How does a binder grip a surface that is both greasy and charged? This site on a Bacillales phosphoenolpyruvate--glycerone phosphotransferase sets methionines among acidic side chains and polar loops, so covering the nonpolar atoms risks stripping water from groups that need partners.

Target sequence: MAKVSIIVISHSKELADGIVDLVSQTKQEDVAIAAAGGTEDGEIGTSVDRITGAVESVTTEEGVLLLFDIGSALMNAEMALEMLPELEGRITIADAPLVEGAYIAAVEAGMGKTLEEVKKAAESAKEWKKIED

Starting minibinder, 89 residues: NEEEEDDEGLSPEQRIKRIIQRLMRKIVMILIKFLLKLIKKKGSPALNRIIKRLEKLKKFIEKNPQLEISFYFNILKYLKKAYKKYKAQ

The two are predicted to dock like this:
Amino acid sequence: MAKVSIIVISHSKELADGIVDLVSQTKQEDVAIAAAGGTEDGEIGTSVDRITGAVESVTTEEGVLLLFDIGSALMNAEMALEMLPELEGRITIADAPLVEGAYIAAVEAGMGKTLEEVKKAAESAKEWKKIED
Amino acid sequence: NEEEEDDEGLSPEQRIKRIIQRLMRKIVMILIKFLLKLIKKKGSPALNRIIKRLEKLKKFIEKNPQLEISFYFNILKYLKKAYKKYKAQ
């Protein structure tokens, strides 16, 4: 049964890979998650080609949620979406903390939530307090 | 308005990258403006999303002079696809 898939976009290849590894330790096996970090040359930045490749590497039936870190990554993600018009309406970008958002998105996707529900769950991570009073 | 660059303390390699970054910014802006003219002249509704994207990119670059070189390469790839779609119309 297909679930919402998750793409982790970061200026750092190692950061994106590490987040995918972290989340993969706890997610349901049928939740697809892929990294799109760094440039093809291994430099700091993001790559539209790596983003589109990551989207193509996961199931898209129930939708794909994109998460990003900083700077121009949003613009690159938006350009990548426009290069995948066959997936219009099936891909969305969340405005969420990257690590916490990826973790929650994977949990909610594993529960069989819809793309919009997974997106809202990831974005709710902005409200989390890690330090209690 | 300020195009001042602070090269103090930069290695020769870092200085070259900064020069390339400035040149890429100028080239990308010229290409965006040129492509906007071409696409708007044709007036195809299929190209409206591209127009909107190019305007957004133009504004973003204007507001952010210190973008990484890889960002401009991503734009060039987008411009190539946008031009192909323009030609197909």

All structures and binding changes here come from a model's assessment of each variant's interface, not from measurement.

Problem: Is the Y78V variant, altered in the binder's third helix, predicted to bind worse than the start?

Solution: Yes, worse, so the start stays. Y78 lies against target M79, E82 and M83 and hydrogen-bonds to E82. Valine lacks that reach and the hydroxyl, a plausible cause, though the variant cannot be placed reliably.

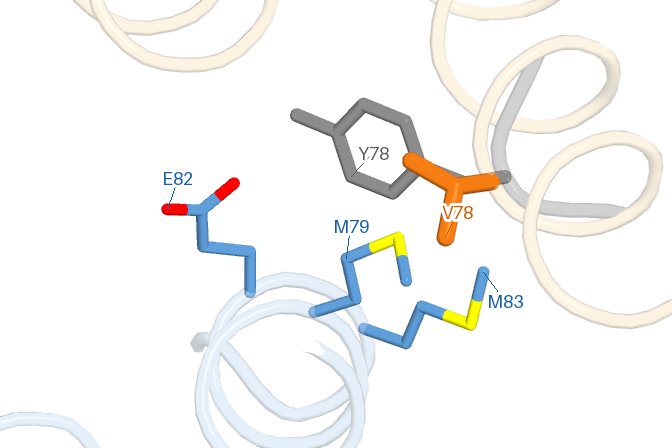
Y78V laid onto the earlier pose, with the old side chain gray, the new orange, and target M79, E82 and M83 blue. Here and below, any dashes link polar atoms that lie close in one sampled model; some don't hold up in repeat predictions, and the text doesn't count them.

Problem: If you try R53Q in the binder's second helix, what do you anticipate?

Solution: A predicted decline, so R53 stays. Arginine forms salt bridges with target E78 and E82, which neutral glutamine cannot do. The variant's pose is uncertain, leaving this explanation tentative.

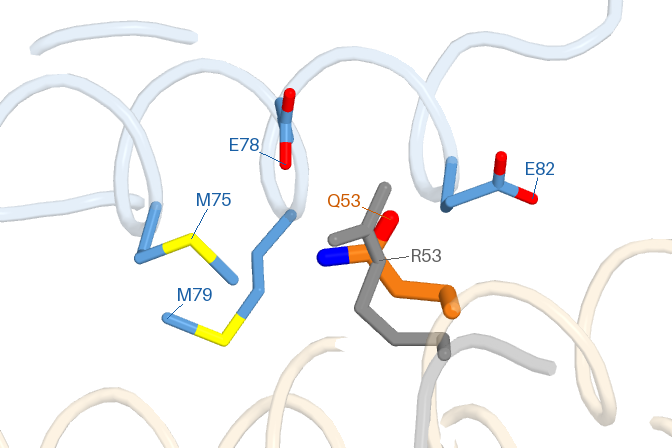
R53Q beside target M75, E78, M79 and E82.

Problem: What's the likely effect of K81W in the third helix?

Solution: A large predicted gain, making this the best design so far. Lysine touches only target M83, while tryptophan rests on both E82 and M83. Its broad ring probably buries more of the target helix.

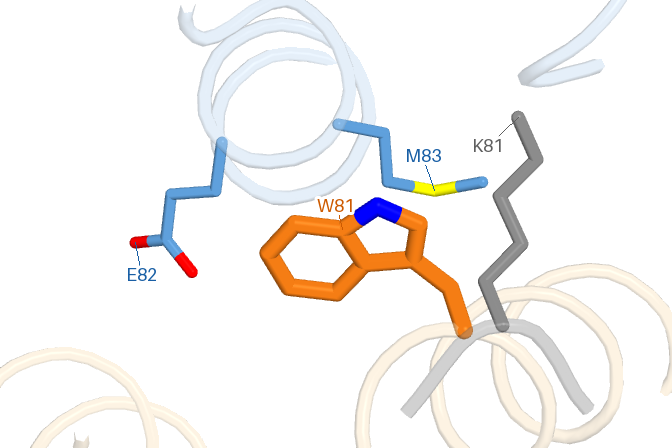
K81W beside target E82 and M83.

Problem: Does L57I/F73K, spanning the second and third helices, weaken the interaction?

Solution: No, the modelled interaction tightens, and both swaps carry forward. I57 keeps leucine's contacts with target M75 and M79, while K73 forms a salt bridge with target D41 where phenylalanine has no steady partner. Binder R53 also reaches M75. This step cannot separate the two swaps' contributions.

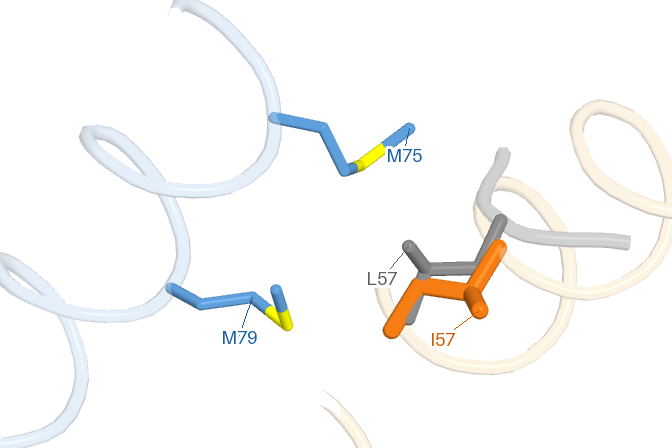
L57I beside target M75 and M79.

Problem: Is I75V, in the third helix, expected to bind worse than the best design so far?

Solution: No, it's predicted to be better, and it is kept. Either side chain meets target M79, while contacts of binder R53 with target M75 and binder F71 with target N76 disappear. Valine may fit more comfortably, but the contacts do not explain the gain.

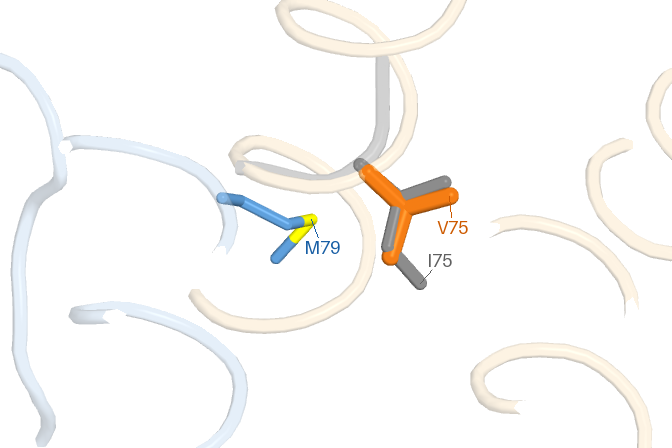
I75V beside target M79.

Problem: What outcome would you anticipate from Y78K?

Solution: A predicted decline, so Y78 remains. Lysine still touches target M79 and M83 and forms a salt bridge with E82, while binder R49 loses its packing against E82. Together with Y78V, this suggests that neither a charge pair nor a small nonpolar group replaces tyrosine's ring and hydroxyl.

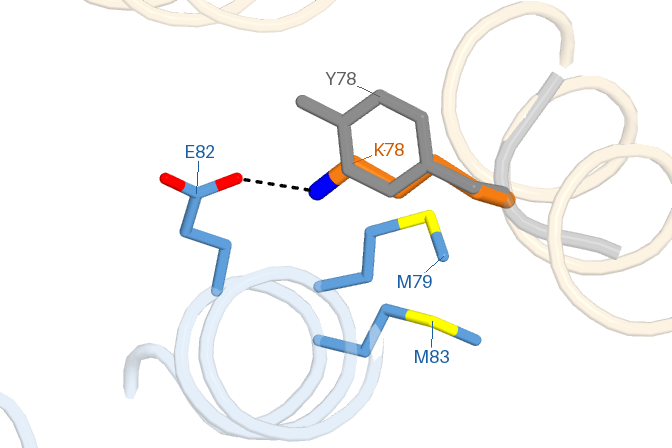
Y78K beside target M79, E82 and M83.

Problem: What's the likely effect of E68L/V75F, in the binder's loop and the helix after it?

Solution: A large predicted loss, and both are dropped. L68 gives up glutamate's hydrogen bonds to target H11 and S72. F75 still meets target M79, but other contacts rearrange: binder K56 leaves target M75 and E78, and binder F60 leaves S72. Lost bonds and added bulk could both contribute.

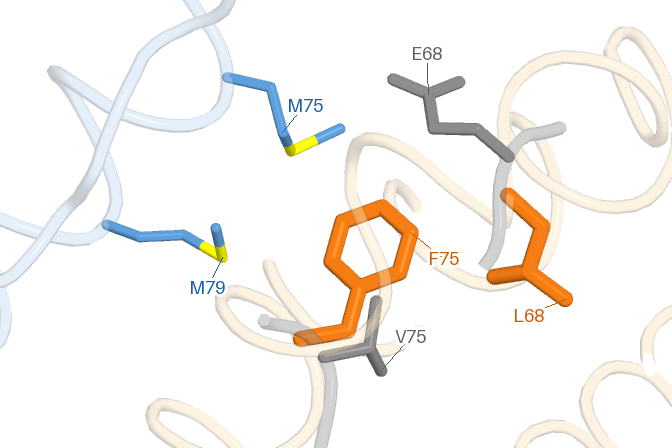
E68L/V75F near target M75 and M79, with the old binder laid onto the new pose.

Problem: Does W81K weaken the interaction?

Solution: Yes, the computed interaction weakens greatly, so W81 stays. Returning to lysine keeps the contact with target M83 but loses E82, supporting the idea that broad coverage matters here.

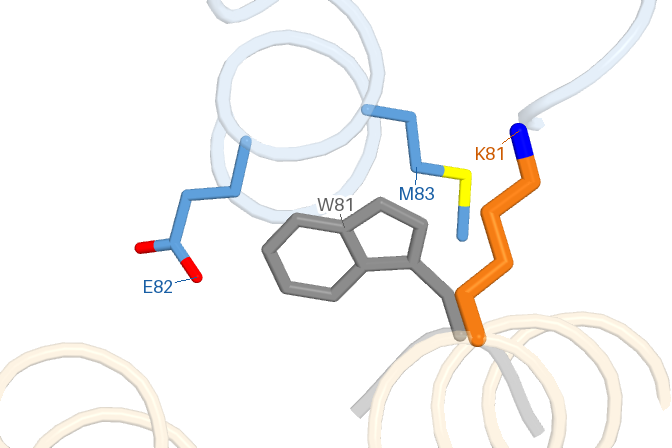
W81K beside target E82 and M83.

Problem: Is the E68P loop variant predicted to bind worse than the best design so far?

Solution: Yes, worse, and it is set aside. Proline has no steady target contact and cannot supply the hydrogen bonds to target H11 and S72. Their loss is the likely cause, though proline may also constrain the loop.

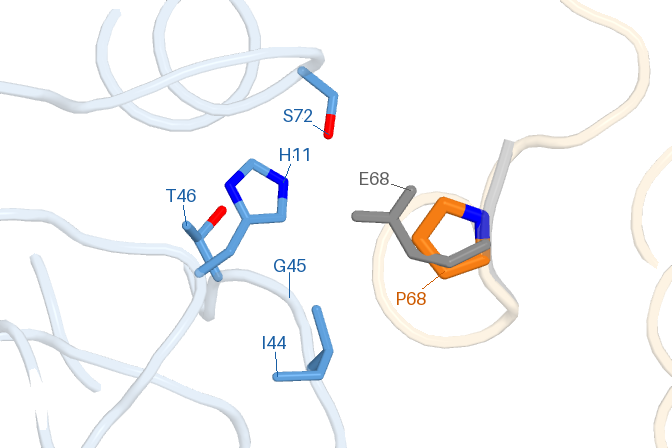
E68P near target H11, I44, G45, T46 and S72.

Problem: If you try R53Q on the best design so far, what do you anticipate?

Solution: A predicted decline again, so arginine stays. Q53 touches target E82 but loses both salt bridges, and binder K56 slips off target M75. Positive charge appears to suit this pair of glutamates.

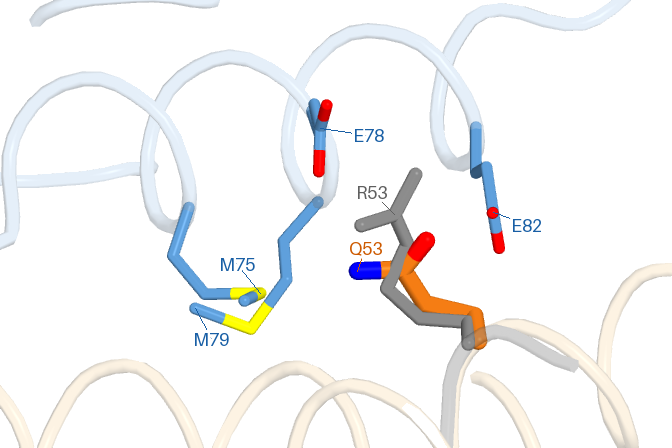
R53Q with target M75, E78, M79 and E82.

Problem: What's the likely effect of K73N in the third helix?

Solution: No real change is predicted, and K73 is retained. By this step lysine only grazes target D41, and asparagine has no steady partner. The earlier salt bridge therefore seems dispensable in this design.

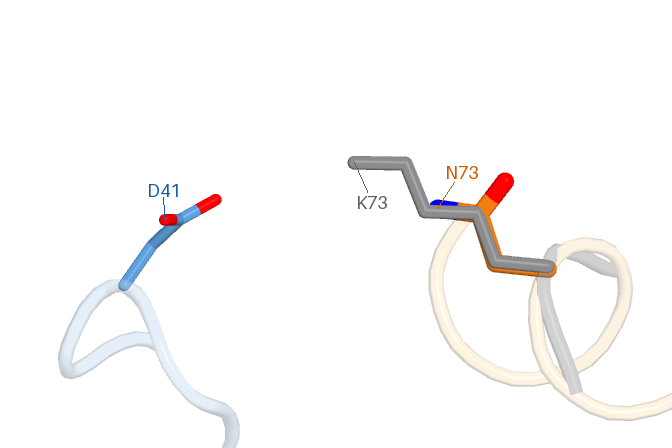
K73N near target D41.

Problem: Does S70G/F71A, early in the third helix, weaken the interaction?

Solution: Yes, the modelled interaction weakens sharply, and neither swap is kept. Glycine loses serine's faint contacts with target T39, I44, G45 and T46. Alanine only brushes target S72, M75 and N76, whereas F71 sits against S72 and M75. Lost ring packing may be responsible, but glycine could also loosen the helix.

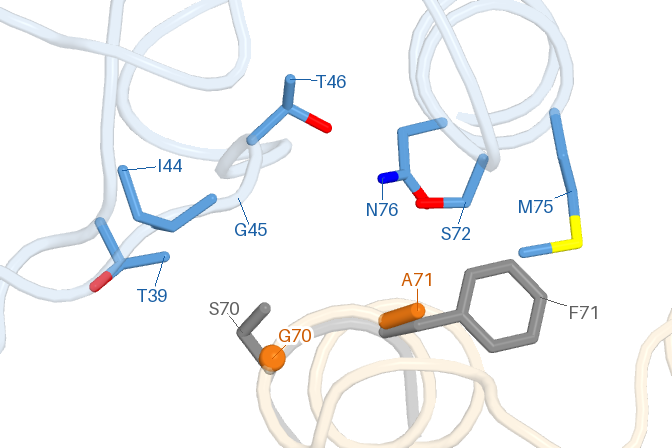
S70G/F71A near target T39, I44, G45, T46, S72, M75 and N76.

Problem: Is F60L/F71I, across the second and third helices, expected to bind worse than the best design so far?

Solution: Yes, far worse in the prediction, so both phenylalanines stay. Each ring spans target S72 and M75, but L60 keeps only M75 and I71 only S72. Binder K56, I57 and E68 each lose a contact too. Being nonpolar seems insufficient for this pair, though neither swap can be blamed alone.

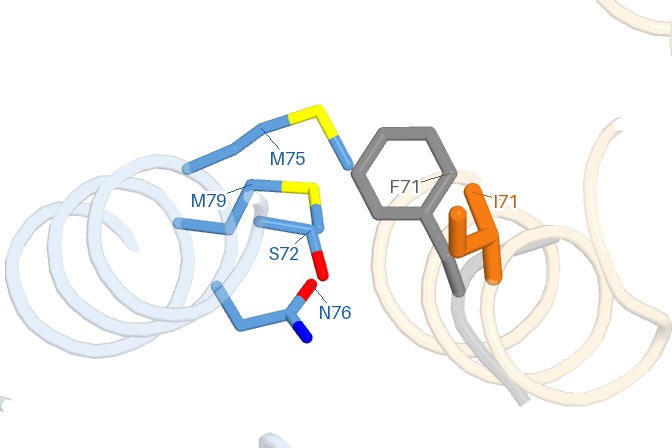
F71I beside target S72, M75, N76 and M79.

Problem: What would you anticipate from K17H in the binder's first helix?

Solution: Essentially no predicted change, and K17 stays. Histidine loses the salt bridge to target E43 and finds no lasting replacement. That charge pair may add little because water competes for both partners.

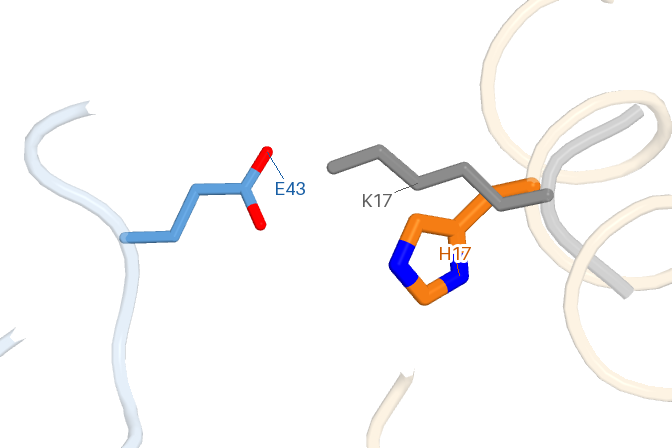
K17H near target E43.

Problem: What's the likely effect of F60S in the second helix?

Solution: A predicted loss in binding, so F60 remains. Serine touches target M75 but no longer S72. Binder K56 also loses M75, while binder F71 picks up target M79. A small polar group probably cannot fill the ring's space.

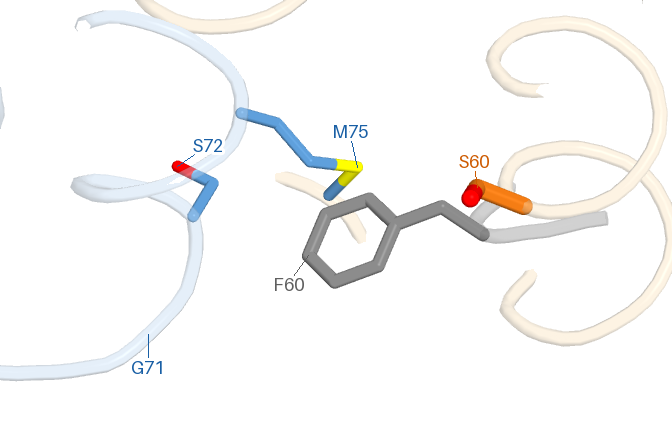
F60S beside target G71, S72 and M75.

Problem: Does N74I in the third helix weaken the interaction?

Solution: Yes, predicted binding falls steeply, and N74 stays. Asparagine hydrogen-bonds to the backbone of target T46 and V48, and to N76. Isoleucine keeps the packing against target S47, V48 and N76 and adds M79, but makes none of those bonds, probably leaving buried polar groups unpaired.

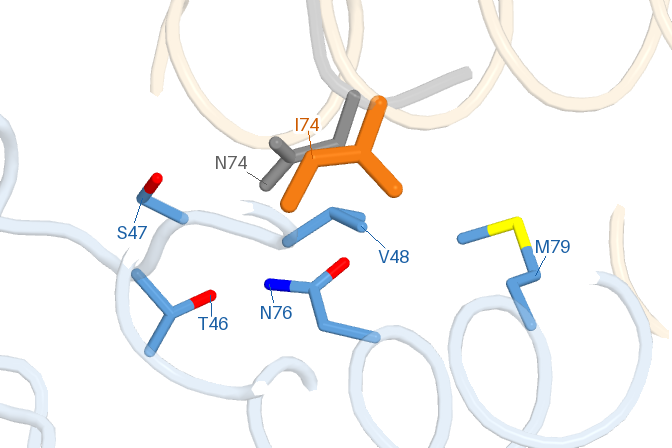
N74I among target T46, S47, V48, N76 and M79.

Problem: Is the W81F variant predicted to bind worse than the best design so far?

Solution: No, they're comparable, and W81 is retained. Phenylalanine also covers target E82 and M83, although binder K56 loses its contact with target M75. Given lysine's result, an aromatic face seems to matter more than which ring supplies it.

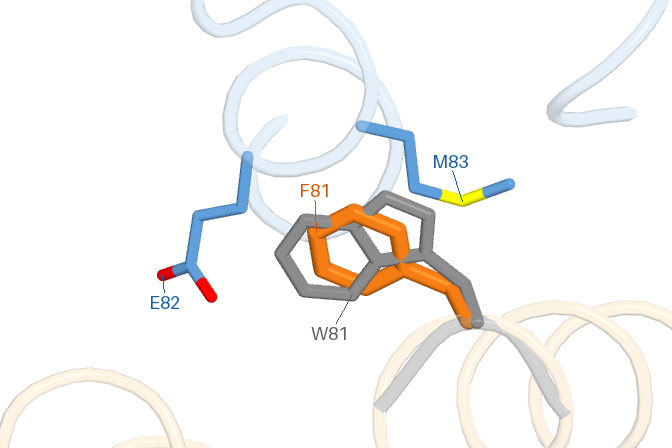
W81F beside target E82 and M83.

The best design overall carries L57I/F73K/I75V/K81W. Its interface is confidently modelled, and it is predicted to bind far better than the start.

Final sequence: NEEEEDDEGLSPEQRIKRIIQRLMRKIVMILIKFLLKLIKKKGSPALNRIIKRLEKIKKFIEKNPQLEISFYKNVLKYLKWAYKKYKAQ

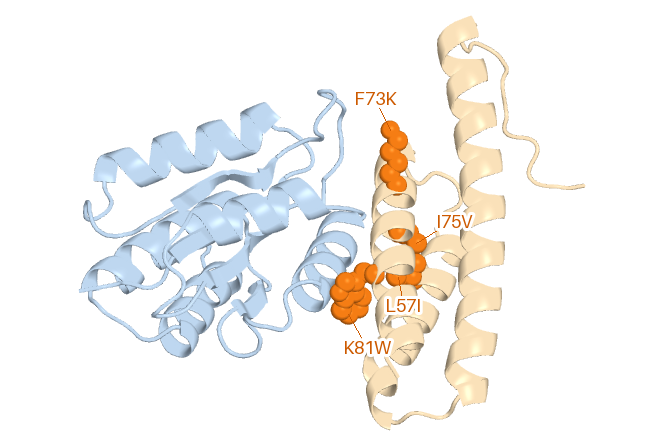
The final complex, with the target pale blue, the binder pale orange, and side chains that differ from the start as orange spheres.

For this target, the predictions favor a binder whose second and third helices cover the methionines with rings. That means tyrosine at 78 and tryptophan or phenylalanine at 81 around target M79, E82 and M83, with phenylalanines at 60 and 71 over target S72 and M75, although 71 is only tested in paired swaps. Between them, binder I57 is accommodated, and valine is preferred to isoleucine at 75.

The predictions also favor specific polar partners: binder N74 for the target backbone at T46 and V48, binder E68 for target H11 and S72, and binder R53 for target E78 and E82. The lysines at binder positions 17 and 73 appear optional. Avoid trading the interface rings for small or flexible side chains, neutralizing R53, or putting nonpolar groups where N74 and E68 make hydrogen bonds.